# Mutating a nanobody against FliW

The target is the bacterial flagellar assembly factor FliW: MLTVSTTRFGDILIEEDRVIHFPEGLLGFPDQKAFIIQQHKPGSFFYWLQSINLPYLAFVIINPFLGEKDYLKELPPSDQLYFNGIEDGHTLALALVTIKPESVPPLTMNLVGPVIINLENRIGRQVVLSTTRFSCRHPLVLAQ

The starting nanobody, numbered sequentially along its chain, is: EVQLVESGGGLVQAGGSLRLSCVASGISGMSGLMAWYRQPPGNERDWVATIEDDGTRYADSVKGRFTVSRDNAKNTLYLQMNSLEPEDTATYYCWDAEYIIWGQGTLVTVSS

This is the structural model for those sequences.
Amino acid sequence: MLTVSTTRFGDILIEEDRVIHFPEGLLGFPDQKAFIIQQHKPGSFFYWLQSINLPYLAFVIINPFLGEKDYLKELPPSDQLYFNGIEDGHTLALALVTIKPESVPPLTMNLVGPVIINLENRIGRQVVLSTTRFSCRHPLVLAQ
Amino acid sequence: EVQLVESGGGLVQAGGSLRLSCVASGISGMSGLMAWYRQPPGNERDWVATIEDDGTRYADSVKGRFTVSRDNAKNTLYLQMNSLEPEDTATYYCWDAEYIIWGQGTLVTVSS
Repeated sequence: MLTVSTTRFGDILIEEDRVIHFPEGLLGFPDQKAFIIQQHKPGSFFYWLQSINLPYLAFVIINPFLGEKDYLKELPPSDQLYFNGIEDGHTLALALVTIKPESVPPLTMNLVGPVIINLENRIGRQVVLSTTRFSCRHPLVLAQ
Repeated sequence: EVQLVESGGGLVQAGGSLRLSCVASGISGMSGLMAWYRQPPGNERDWVATIEDDGTRYADSVKGRFTVSRDNAKNTLYLQMNSLEPEDTATYYCWDAEYIIWGQGTLVTVSS
């Protein structure tokens, strides 16, 4: 068991196998190499990608397929390779969310810079896709 | 299924007041980030007010006249609108960030 200090949730106790290692960090945070995923609230679509080492540092994330069901299909073949294993449940893909209520739309997700996690070895990376079909500020509206 | 239903709109004279309600169903408690927006006839939707667990924020055009609040026991978000002006004429929508859902809107018409 590992205690993770967070400004949002206080101290939380987690199993060590929940830690996701980012050898290259995240864009803008190359020295932050260990994160956990914490649900925002029971039943929420939103999760936090929480730094193990910096209690204040966390990013709002969502399953991008909730807002763009054809996300993978609409990517170039070269971009699709990052998502290998997603249908088998071995790969997790997440989009960073920006929340700005004063804007319309109030929610956007980064579909150009997804976070890709290999669930078998718990290694994650933020990749930069070559797509021009999607935006780093893509409107977040739930698919029907 | 989560739904938001606005009510309380109608015709009111300039200088008057209205209180809008947004009732949420299919949830176990109202919390987190919610907001009111409005869409004037023939125009784009604009932000009006936001409520979070720790505070409220307002568009400059409504500060001092509008108050957002909520009653978590009734799963209801409110917008109290005072000193209404013809420029406040719009369809008013509530929005919930948690469930990523809009209501269907309630029309407010302010006559001179």

All structures and binding effects described here are computed predictions rather than measurements.

1. What happens when the nanobody takes S31D and L33V in CDR1, with W95L in CDR3? Predicted affinity decreases sharply, so the starting design remains the running best. There, binder S31 hydrogen-bonds to target K41, binder L33 rests on target P101, and binder W95 covers target P106 and L107. The variant cannot be placed reliably. Shrinking two hydrophobic side chains may remove needed packing, but no single mutation can be blamed.

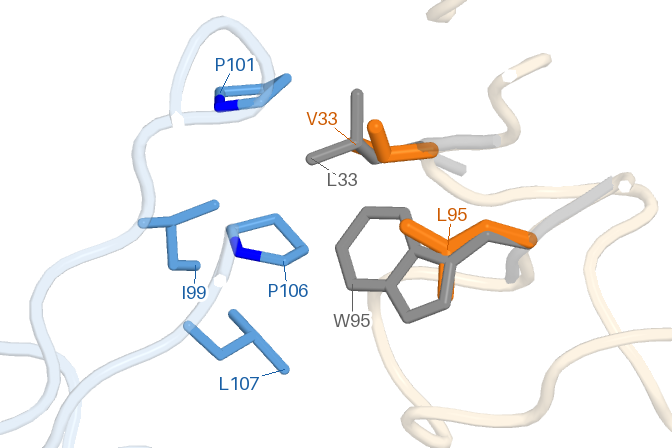
W95L and L33V are overlaid on the earlier pose near target I99, P101, P106 and L107, with old side chains gray, new ones orange and target residues blue. These views use one predicted model apiece and draw its polar contacts as dashes; only those that persist from model to model count as bonds in the text.

2. Does CDR3 accept a pair of glutamines, E98Q and I100Q? Predicted affinity is much lower, and both are dropped. In the running best, binder E98 hydrogen-bonds to target H40 and S44, while binder I100 sits among target F45, F46, L107, L140 and L142. No dependable binding mode emerges, but a polar amide is probably a poor match for that hydrophobic patch.

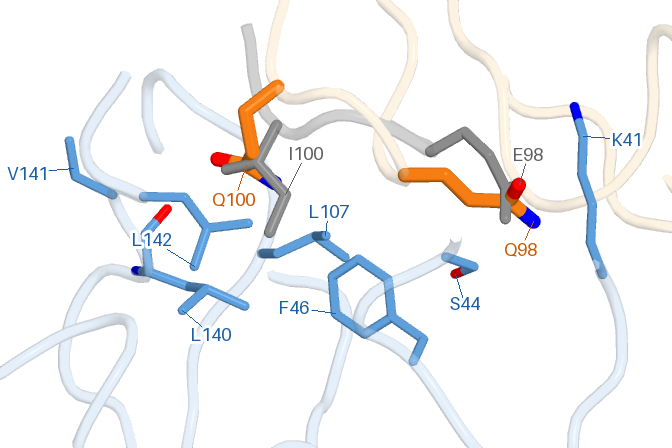
I100Q and E98Q are shown with target K41, S44, F46, L107, L140 and L142.

3. How does S31E in CDR1 fare alongside Y99F and I100Y in CDR3? The combination is predicted to diminish binding and is set aside. Binder E31 forms a salt bridge with target K41, and binder F99 gains packing nearby. However, binder Y100 loses isoleucine's contacts with target F45, F46 and L140, lying instead against L107, V141 and L142. That loss may outweigh the gains.

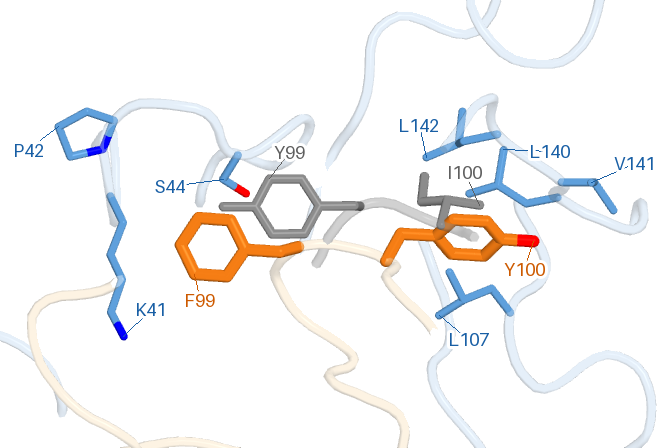
I100Y and Y99F appear with target K41, S44, L107, V141 and L142.

4. What about W95F and E98Y, both in CDR3? Predicted affinity decreases greatly, leaving the running best unchanged. Phenylalanine offers a smaller ring to target P106 and L107, and tyrosine replaces the acid beside target H40, K41 and S44. Either could matter, but the modelled complex is too uncertain to tell.

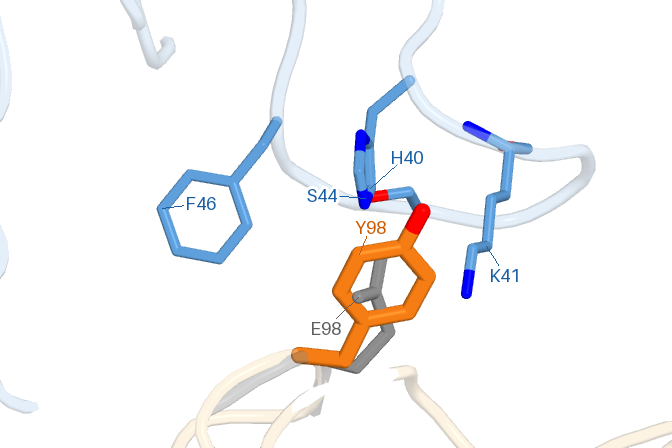
E98Y is overlaid on the earlier pose beside target H40, K41, S44 and F46.

5. Do two added acids, G32D in CDR1 and G55E in CDR2, make a difference? Predicted affinity increases, and this variant becomes the running best. Neither glycine has a steady contact with FliW. Binder D32 now forms a salt bridge with the positively charged target K41, while binder E55 still has no steady partner. The charge pair is the likelier explanation, though the mutations are not tested separately.

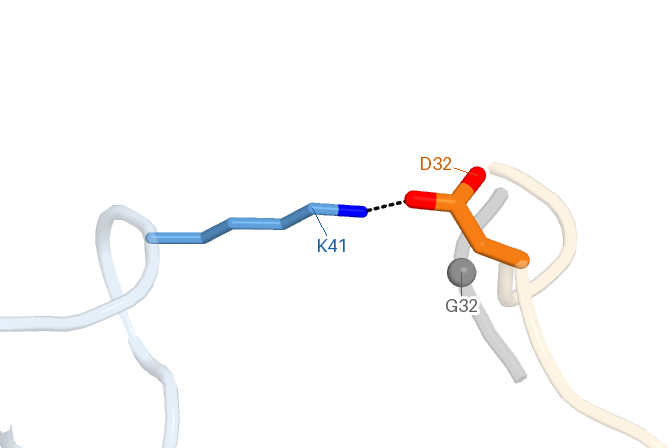
G32D is shown with target K41.

6. What does Y99H in CDR3 do on its own? It is predicted to boost binding and is carried forward. Histidine is smaller and more polar than tyrosine, yet both only graze target F45 and L142, so the contacts do not explain the gain.

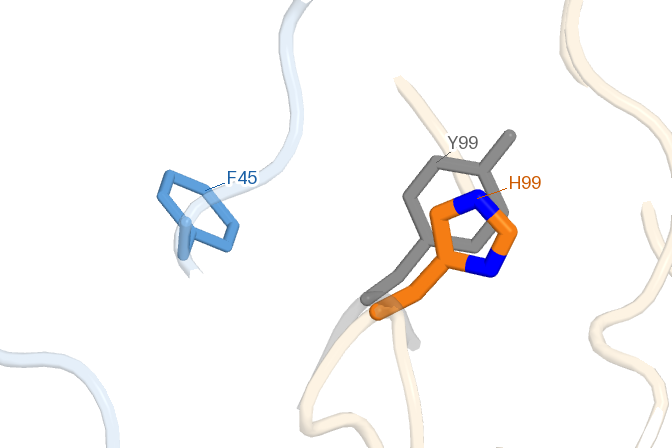
Y99H is shown with target F45.

7. Can tyrosine stand in for tryptophan in CDR3, through W95Y? Predicted affinity is lower, so the running best stays. Binder W95 spans target P106 and L107, whereas the tyrosine holds only P106. The smaller ring presumably covers less of this hydrophobic surface.

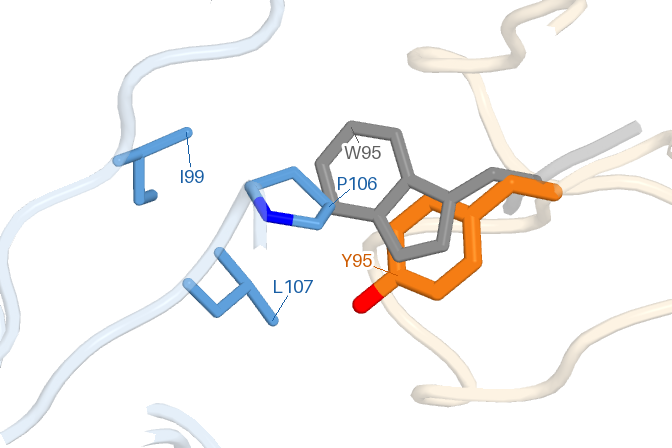
W95Y appears with target I99, P106 and L107.

8. What if W95Y comes with its CDR3 neighbours A97F and E98D? Predicted affinity is higher, and all three enter the running best. Where binder A97 only brushes FliW, F97 lies against target I99, P101, P106 and L107. Binder Y95 now reaches both target P106 and L107. Binder D98 keeps the salt bridge that glutamate by now makes with target K41, though it gives up packing there. Since W95Y alone is unfavorable, the gain appears to depend on its companions, most plausibly the phenylalanine filling space that alanine leaves open.

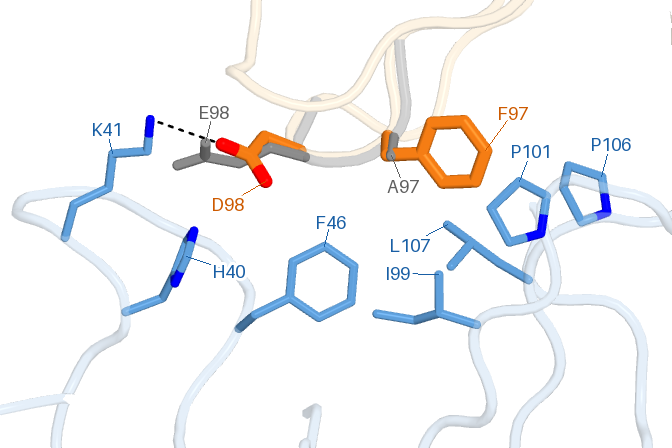
E98D and A97F are shown with target H40, K41, I99, P101, P106 and L107.

9. How does CDR3 respond to Y95L with I100Y? Predicted affinity decreases steeply, and neither is kept. Binder L95 retains target P106 but loses L107. Binder Y100 loses target F45, although it gains P106 and a hydrogen bond to the L140 backbone. The new contacts apparently cannot make up for the packing given away.

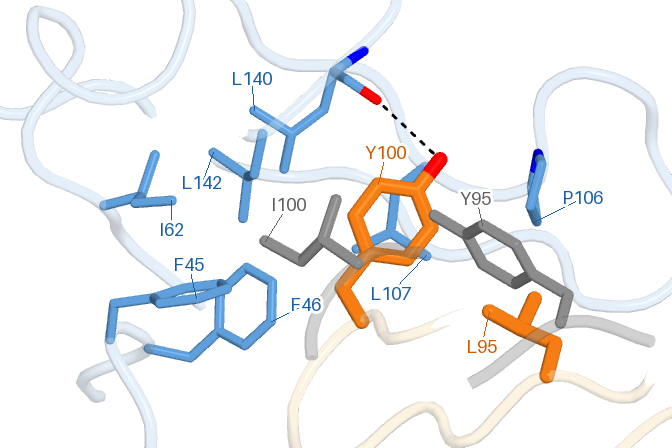
I100Y and Y95L appear with target F45, F46, P106, L107, L140 and L142.

10. What follows from one mutation in each CDR, namely D32Y, R57L and I100V? Predicted affinity is far lower, and the variant is discarded. Binder L57 cannot form arginine's salt bridge with target E102, and the smaller binder V100 no longer reaches target F45. Binder D32 has only a marginal contact with target K41 at this stage, and the tyrosine has no steady one, so the other two losses seem likelier causes.

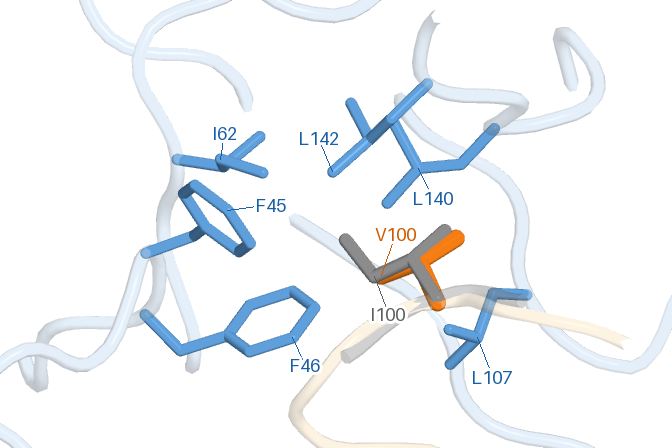
I100V is shown among target F45, F46, I62, L107, L140 and L142.

11. Where does L33D in CDR1 lead when joined by D98Y and I100F in CDR3? The set is predicted to diminish binding greatly and is not adopted. Without a trustworthy pose, only the old contacts offer clues. The variant removes the acid paired with target K41, puts a charge near the nonpolar target I99 and P101, and enlarges the side chain facing the hydrophobic patch.

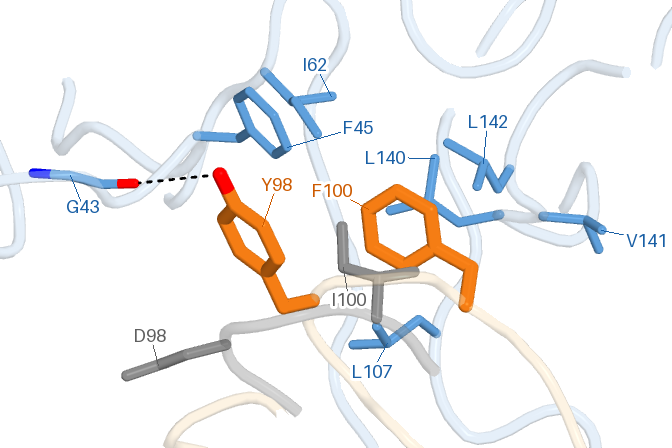
I100F and D98Y appear with target G43, F45, I62, L107, L140 and L142.

12. How do R57F in CDR2 and F97M and D98N in CDR3 work together? Predicted affinity is much lower, so the running best stands. Neutral side chains cannot preserve the salt bridges from binder R57 to target E102 and from binder D98 to target K41. Flexible methionine also replaces the ring that covers target I99, P101, P106 and L107. Any of these could contribute, and the variant's placement is uncertain.

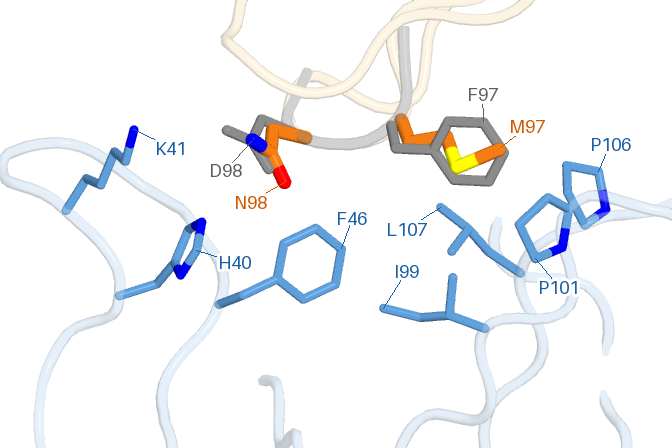
F97M and D98N are shown with target H40, K41, I99, P101, P106 and L107.

13. Does a more hydrophobic side chain in CDR2, T50I, matter? Predicted affinity is about the same, and the running best keeps threonine. Binder I50 retains the contact with target P101 and adds E102, but binder W47 in the framework loses its own contact with that proline. The gain and loss may cancel.

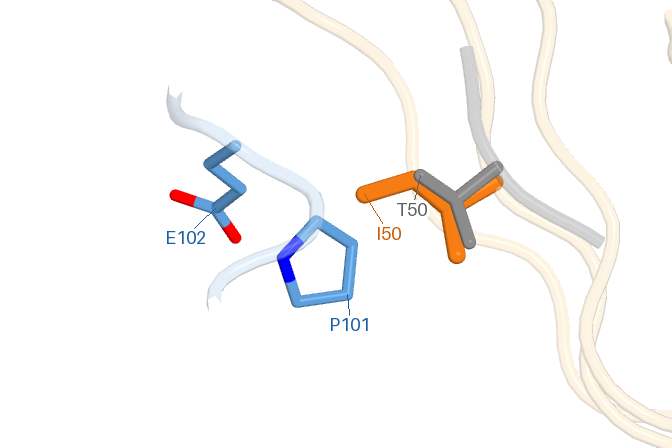
T50I is shown with target P101 and E102.

14. What comes of D98V and I100W in CDR3? There is a large decrease in predicted affinity, and both are rejected. Valine cannot pair with target K41 as aspartate does, and tryptophan may be too bulky for isoleucine's place beside target F45, F46 and L107. These remain inferences, since no reliable complex is predicted.

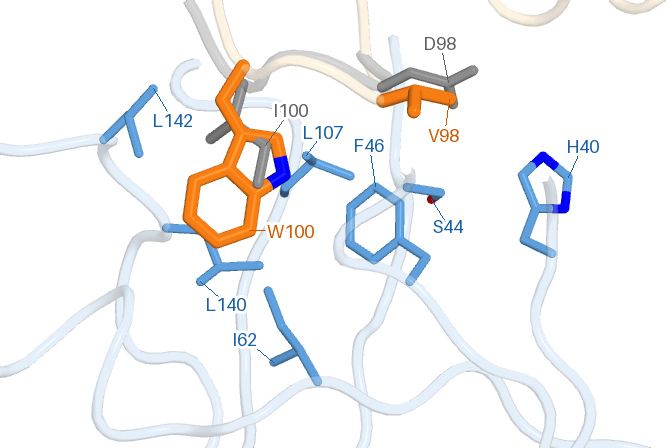
I100W and D98V appear with target H40, S44, F46, L107, L140 and L142.

15. What if Y95W restores the CDR3 tryptophan, along with S28T in CDR1? Predicted affinity decreases, so neither is retained. Binder position 28 has no steady contact either way, and binder W95 meets target P106 and L107 just as tyrosine does. However, binder F97 loses target P101 and P106 while gaining F46. Tryptophan may displace the neighbouring ring, which would explain why it is favored beside alanine but not beside phenylalanine.

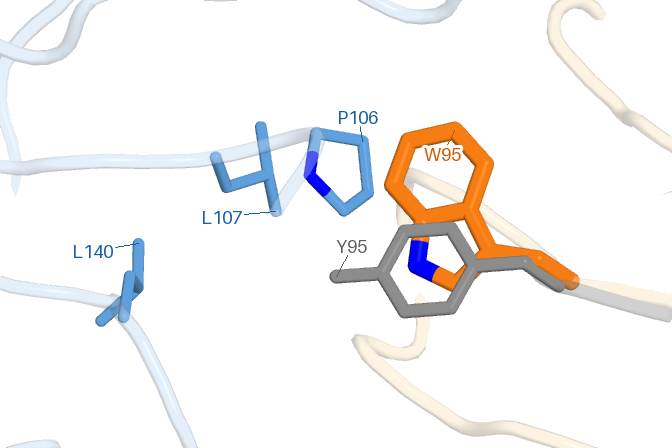
Y95W is shown with target P106, L107 and L140.

16. How does the CDR3 pairing of Y95Q and I100F turn out? It is predicted to diminish binding severely, and the running best is unchanged. Glutamine removes the aromatic face lying on target P106 and L107, while phenylalanine may fit the patch around target F45 and F46 less well than branched isoleucine. The pose is too doubtful to confirm either idea.

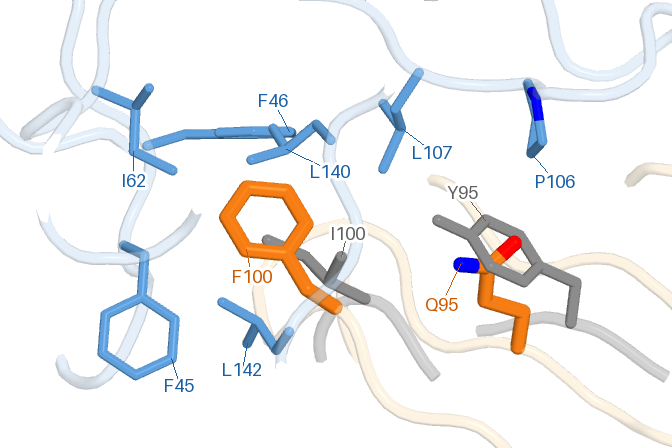
I100F and Y95Q appear with target F45, F46, P106, L107, L140 and L142.

The best design overall carries G32D, G55E, W95Y, A97F, E98D and Y99H, and its predicted affinity is far higher than that of the start. Its sequence is: EVQLVESGGGLVQAGGSLRLSCVASGISGMSDLMAWYRQPPGNERDWVATIEDDETRYADSVKGRFTVSRDNAKNTLYLQMNSLEPEDTATYYCYDFDHIIWGQGTLVTVSS

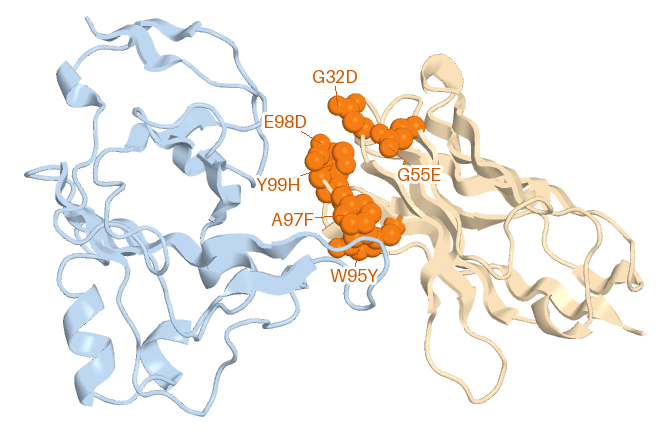
The final complex is shown with FliW pale blue, the nanobody pale orange and the side chains that differ from the start as orange spheres.

Against FliW, the predictions favor closely fitted hydrophobic packing supported by charge pairs. In CDR3, they favor phenylalanine at 97 against target I99, P101, P106 and L107, and an aromatic at 95, preferably tyrosine when that phenylalanine is present. At binder position 100 they favor isoleucine against target F45, F46, L107, L140 and L142. Every variant replacing it has lower predicted affinity, although each also carries other mutations.

The modelled charge pairs join binder D98 to target K41 and binder R57 to target E102. Binder T50 and the framework residues Y37, R45, W47 and W102 complete the interface along the target loop from P101 to P106. Binder H99 and the pair D32 and E55 are also favored, without a clear contact role in the final model.

The predictions argue against combinations that neutralize the salt bridges, remove the ring at binder 95, or make binder 100 polar, smaller or bulkier. They also favor choosing binder positions 95 and 97 together, since the best ring size at one appears to depend on the other.